# Side-chain replacements in a nanobody against ribonuclease VapC

The target is ribonuclease VapC: MTTAVLDASAILALLRGEPGADKVKAVLPGAAVTTVNLSEVVGHFARNGIAEADVRSVLGPLPLERIPFDEDLAYAAGTLLPLTRTAGLSLGDRACLALARRLGVPAVTADRPWRGIAGAVGVAVDVIR

The starting nanobody, numbered sequentially along its chain, is: EVQLVESGGGLVQPGRSLTLSCAASGFDDSNNRMGWYRQAPGKQRELVAAILGLLINYADSVKGRFTISRDNAKNSIYLQMNSLRPEDTALYYCARLRWRGDDLVVDYWGQGTQVTVSS

Predicted structure:
């Protein structure tokens, strides 16, 4: 049973040991992530020369459900664009919010601007720091 | 005042093992982002192994032979070096790393400890 959806910034806070990591660790059981946001996390480490195998070794054991970014999520994320323009959210951010809205659960992020659009999108937003 | 003090270097025969230690002081956080770099004569300093929060990263040339570890109670990291080869000969530096936005950079360097692998 999924209880929260994490964006890339929340996962990175956990993996990098940043402020808010304990909050992310606390919600990991029952957490989900879209494969778009997963790609953002992998790309962050790849740009710093970190091998895919090392990233898989840390991500694989996490009790974090990986949800494919399918056609339904693509339409949902696309339709969020006008509601989130003022916060400048990326495709990955809108994918996270779209999944959280589908499931009726909070979106968990390190990005404070998400608070300003939570009402318009209809998703509870937990900012970890 | 930040200090990184390496120890454990020496002269060893090929195929043998060494353990390097690095004691960190002057930080108010854990040794959450620490690593080992090395510099062979005439070459640039290169990453050997790093602990980056929950992630551990190794250079391809040492994967399977070297293991980085930490002891937070002693504010120390270690590098277990097995199956040493002559090409592992270098000055080994302990380093403290920091995320500068999306980029991983070195904040502080130790003085280095020499490892020489020779018949």
């Amino acid at each position: 049973m999924t209880t929260a959806v994490l964006d890339a910034s929340a996962i990175l806070a956990l993996l990098r040991g940043e402020p808010g990591a304990d909050k992310v660790k606390a919600v990991l059981p029952g957490a989900a992530v879209t494969t778009v946001n997963l790609s953002e996390v992998v790309g962050h480490f790849a740009r710093n020369g970190i091998a895919e195998a090392d990233v898989r070794s840390v991500l694989g054991p996490l009790p974090l459900e990986r949800i494919p970014f399918d056609e339904d999520l693509a339409y949902a994320a696309g339709t969020l664009l006008p509601l989130t323009r003022t916060a400048g959210l990326s495709l990955g951010d809108r994918a996270c919010l779209a999944l959280a809205r589908r499931l009726g659960v909070p979106a968990v992020t390190a990005d404070r601007p998400w608070r300003g659009i939570a009402g318009a999108v209809g998703v509870a937003v937990d900012v970890i720091r | 005042e930040v200090q990184l003090v390496e120890s454990g270097g020496g002269l060893v025969q090929p195929g043998r093992s060494l353990t390097l230690s690095c004691a960190a002081s002057g930080f108010d956080d854990s040794n959450n982002r620490m690593g080992w770099y090395r510099q062979a004569p005439g070459k640039q300093r290169e990453l050997v192994a790093a602990i980056l929060g929950l992630l551990i990263n190794y250079a391809d040339s040492v994967k399977g032979r070297f293991t980085i570890s930490r002891d937070n109670a002693k504010n120390s990291i270690y590098l277990q070096m097995n199956s040493l080869r002559p090409e592992d000969t270098a000055l080994y530096y302990c380093a403290r790393l920091r995320w500068r936005g999306d980029d991983l950079v070195v904040d502080y360097w130790g003085q280095g400890t020499q490892v020489t692998v020779s018949s």

All structures and binding changes described here are computed by a model, and none is measured.

## Step 1: L to Q at position 104

Replacing L with Q at position 104, in the nanobody's CDR3 loop, gives a large predicted loss. L104 rests against target N48 and also forms a hydrogen bond to it through its own backbone. With glutamine, the model cannot place the nanobody reliably, so there are no new contacts to compare. Glutamine has the same backbone groups, which suggests that the nonpolar side chain is what matters. The starting design remains the parent sequence, the best so far and the basis for the next step.

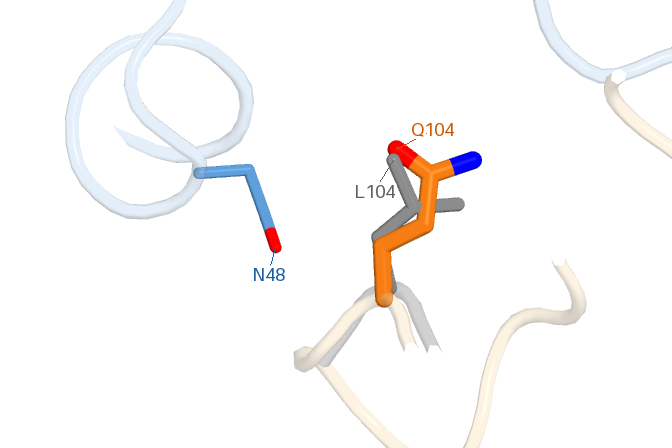
L to Q at position 104 beside target N48, with the old side chain in gray, the new one in orange and the target in blue. Only one of the repeated predictions is pictured each time, with dashes for its possible hydrogen bonds; the description keeps to bonds found in a majority of the models.

## Step 2: L to M at position 55

L to M at position 55, in CDR2, is predicted to be severely damaging. L55 lies on a hydrophobic patch formed by target F45, I50 and V55, whereas the variant has no dependable binding geometry. Methionine is also nonpolar, but it is longer and more flexible, so the patch may need the branched shape of leucine. L55 stays.

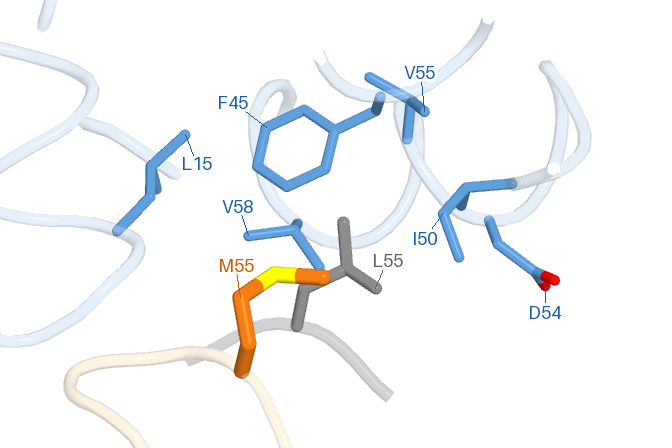
L to M at position 55, with target L15, F45, I50, D54, V55 and V58.

## Step 3: L to V at position 54

L to V at position 54 scores far below the parent sequence. In CDR2, L54 contacts target L14 and L15, and its backbone forms a hydrogen bond with that of L15. The valine variant yields no trustworthy complex. Being one carbon shorter, valine may fail to cover this nonpolar surface, and the replacement is dropped.

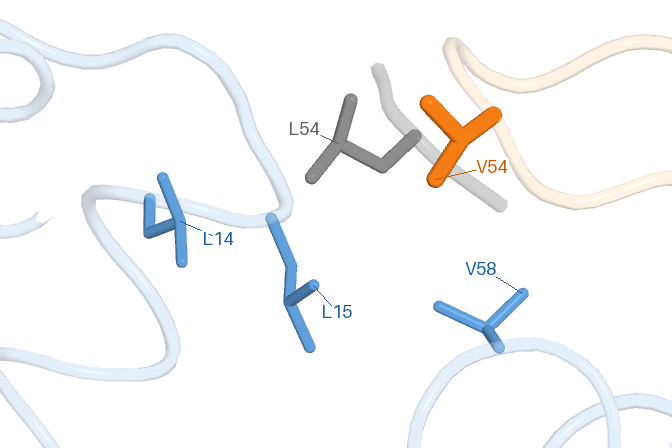
L to V at position 54, with target L14, L15 and V58.

## Step 4: G to N at position 53

G to N at position 53 brings a large predicted gain. Lacking a side chain, this CDR2 glycine only grazes target L15 and R16. Asparagine sits against both and forms hydrogen bonds to the backbone of target L14 and L15. Neighboring nanobody L54 loses its backbone bond to target L15, but the new contacts appear to outweigh that cost. The N53 variant becomes the parent sequence.

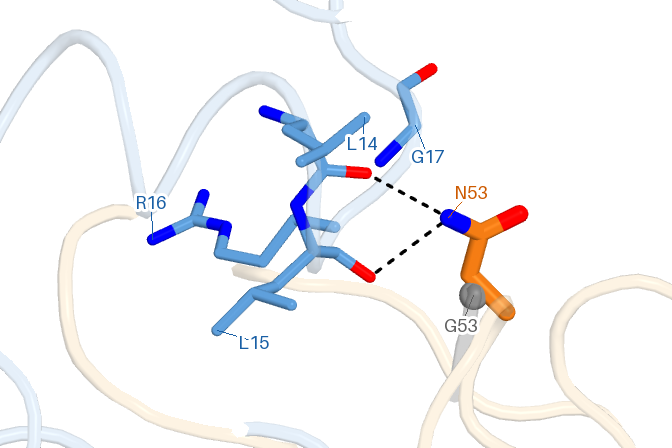
G to N at position 53, with target L14, L15, R16 and G17.

## Step 5: L to Y at position 104

For L to Y at position 104, the predicted effect is strongly negative. The nanobody binds in a different arrangement, and the contacts of leucine with target N48 disappear. Tyrosine instead lies against target A51 and D54, with hydrogen bonds to D54 and the A51 backbone. The ring may be too bulky for the original site. New hydrogen bonds need not improve a design when the whole interface shifts, and L104 is kept.

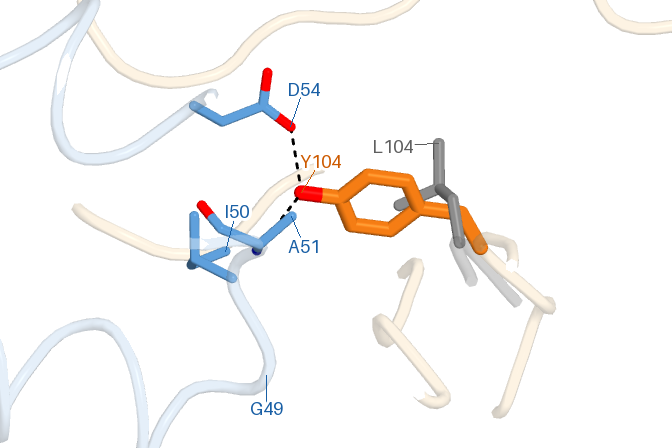
L to Y at position 104, with the old nanobody superimposed on the new pose near target G49, I50, A51 and D54.

## Step 6: D to Q at position 103

D to Q at position 103 is predicted to be tolerated, scoring about level with the parent sequence. D103, in CDR3, forms a salt bridge with target R47, while glutamine merely brushes target N48. The salt bridge therefore seems to contribute little, perhaps because pairing charges costs them favorable interactions with water. With nothing gained, D103 stays.

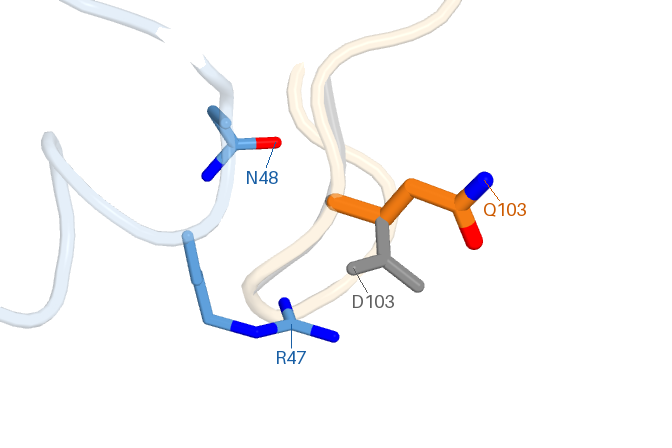
D to Q at position 103, with target R47 and N48.

## Step 7: L to F at position 104

A large predicted loss follows from L to F at position 104. Where leucine fits against target N48, phenylalanine leaves the placement of the nanobody uncertain. Since phenylalanine is nonpolar too, hydrophobicity alone appears insufficient, and size and shape probably count as well. The parent sequence is unchanged.

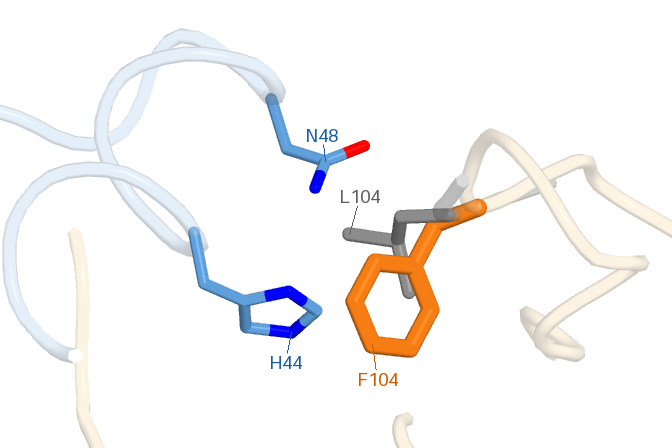
L to F at position 104, with the variant superimposed on the earlier pose near target H44 and N48.

## Step 8: G to A at position 101

G to A at position 101, in CDR3, scores below the parent sequence and is not kept. Both residues make a hydrogen bond from their backbone to target R16, so the contacts do not explain the loss. One possibility is that the loop favors a conformation that glycine adopts more easily than other residues.

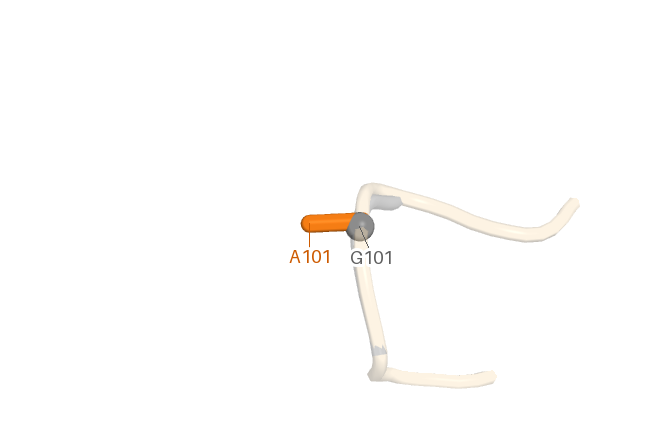
G to A at position 101, with no target residue near enough to be drawn.

## Step 9: G to E at position 101

G to E at position 101 is predicted to be damaging. Again the backbone hydrogen bond to target R16 survives, and glutamate gains no salt bridge with that arginine. A small neutral side chain and a longer charged one both fall short, consistent with a backbone preference for glycine. G101 remains.

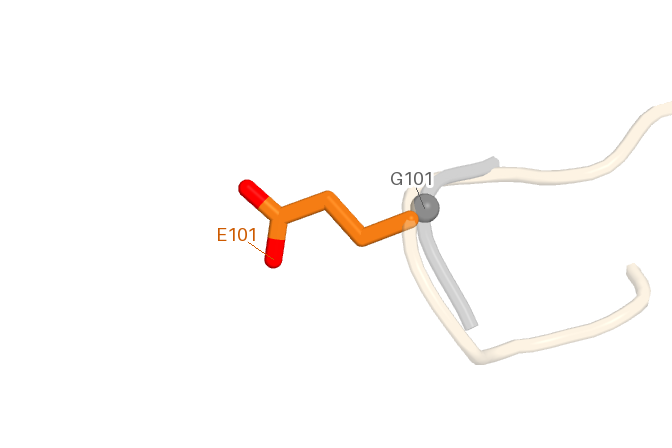
G to E at position 101, where no target residue lies within drawing range.

## Step 10: L to Q at position 104

L to Q at position 104, now made in the parent sequence carrying N53, again produces a large predicted loss. Leucine contacts target N48 as before, and the glutamine variant has no reliable placement. The improvement in CDR2 evidently cannot offset this change in CDR3, so leucine is retained.

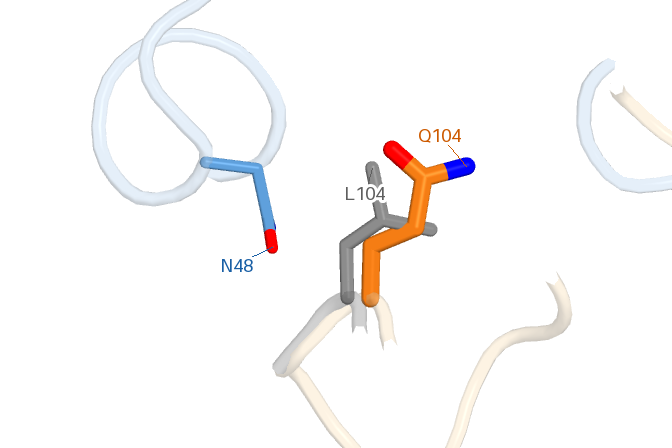
L to Q at position 104, shown with target N48.

## Step 11: N to Q at position 53

The predicted effect of N to Q at position 53 is negative. Glutamine touches target R16 and G17 but lacks the hydrogen bonds that asparagine makes to the backbone of target L14 and L15. Both side chains end in an amide, so the extra methylene group probably carries it out of register with its partners. N53 stays.

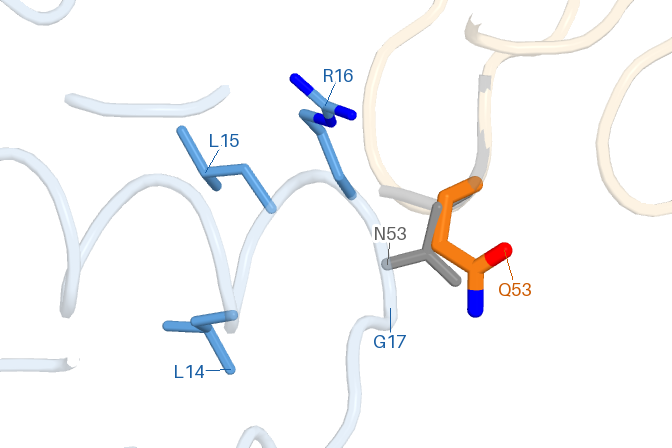
N to Q at position 53, with target L14, L15, R16 and G17.

## Step 12: D to E at position 102

D to E at position 102 is predicted to be neutral. Either CDR3 residue leans on target R47 and uses its backbone to form a hydrogen bond with target N48. Glutamate adds a salt bridge to R47 without apparent benefit, which agrees with step 6, where losing one has little effect. The parent sequence keeps D102.

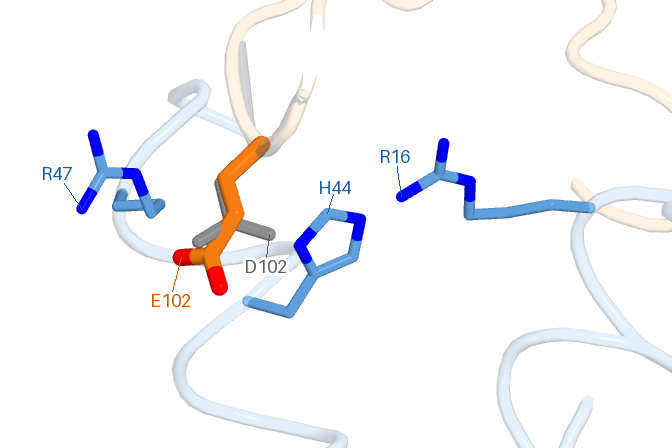
D to E at position 102, with target R16, H44 and R47.

## Step 13: R to D at position 33

R to D at position 33, in CDR1, is predicted to be advantageous. Although R33 forms a hydrogen bond to the backbone of target R16 in the starting design, it has no persistent target contact in the current parent sequence, and neither does aspartate. Nanobody L52 also loses its contact with target I50, so the contacts do not account for the gain. The charge reversal might suit a site bearing target R16 and R47, but this is conjecture. D33 is carried forward alongside N53.

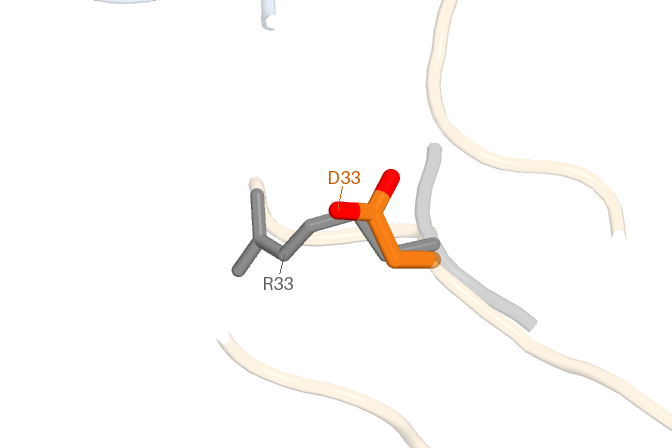
R to D at position 33, with no target residue close enough to appear.

## Step 14: N to A at position 57

N to A at position 57 scores above the parent sequence. At this stage N57, in CDR2, touches target I50 and forms a hydrogen bond to the backbone of target A51. Alanine keeps only the I50 contact, while the backbone bond between nanobody L54 and target L15 returns. The smaller side chain may let the loop settle more favorably. A57 joins the parent sequence.

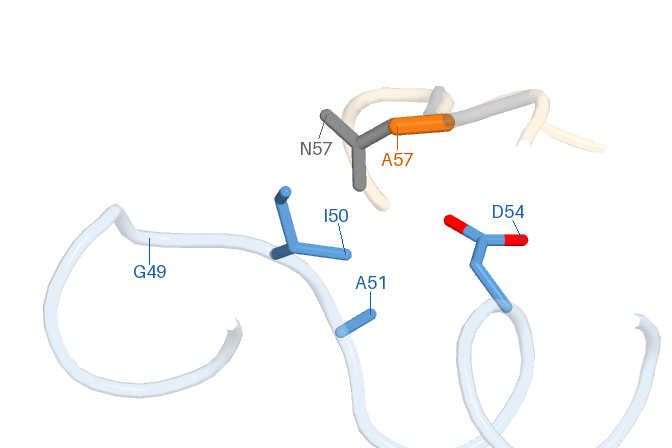
N to A at position 57, with target G49, I50, A51 and D54.

## Step 15: L to D at position 54

L to D at position 54 is predicted to be highly damaging and is rejected. Aspartate makes only glancing contact with target L15 and V58, giving up the packing of leucine against target L14 and L15 and the backbone hydrogen bond. Farther away, nanobody D102 loses contact with target H44. Together with the valine result, this suggests that position 54 needs both nonpolar character and sufficient reach.

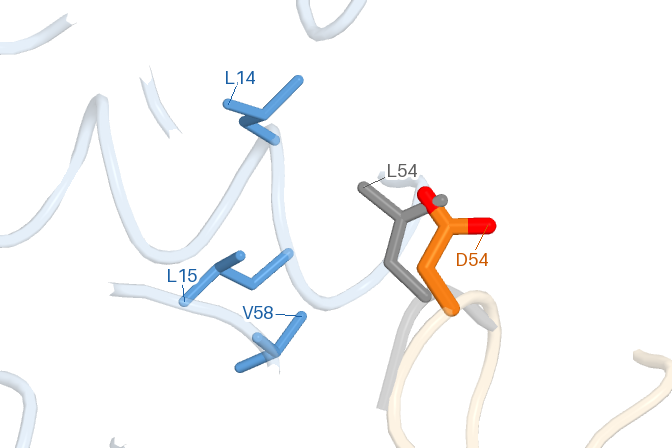
L to D at position 54, with target L14, L15 and V58.

## Step 16: D to N at position 103

D to N at position 103 scores about the same as the parent sequence. Asparagine resembles aspartate in shape but is uncharged, and the salt bridge with target R47 becomes a hydrogen bond. As with glutamine, the charge seems dispensable, but there is no predicted gain and D103 stays.

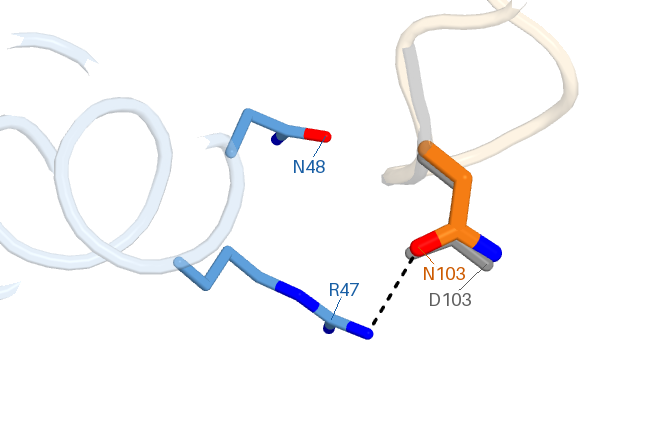
D to N at position 103, with target R47 and N48.

## The resulting design and what the predictions favor

The best design combines R to D at position 33, G to N at position 53 and N to A at position 57, for a large predicted gain over the start and a confidently modelled interface.

Its sequence is: EVQLVESGGGLVQPGRSLTLSCAASGFDDSNNDMGWYRQAPGKQRELVAAILNLLIAYADSVKGRFTISRDNAKNSIYLQMNSLRPEDTALYYCARLRWRGDDLVVDYWGQGTQVTVSS

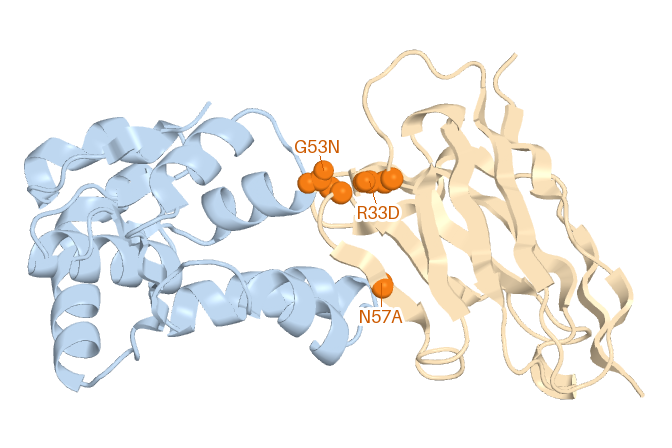
The whole final complex, with the target in pale blue, the nanobody in pale orange and the side chains that differ from the start as orange spheres.

In CDR2, the predictions favor a close fit to a largely nonpolar surface. Leucine at position 54 covers target L14 and L15, and leucine at 55 meets target F45, I50, V55 and V58. Position 53 does best with the short amide of asparagine, which bonds to the target backbone, and position 57 with a small alanine beside target I50. In CDR1, aspartate is preferred to arginine at 33, for reasons that remain unclear.

In CDR3, the predictions favor glycine at 101 and leucine at 104, against target N48. Nanobody W99 spans target R16, H44, F45 and N48, and framework K63 pairs with target D54, although no step tests either. Positions 102 and 103 tolerate the conservative replacements tried, and salt bridges to target R47 appear to add little. The replacements to avoid, on these predictions, are those that lengthen the amide at 53, add a side chain at 101, or alter the size, shape or polarity of the leucines at 54, 55 and 104.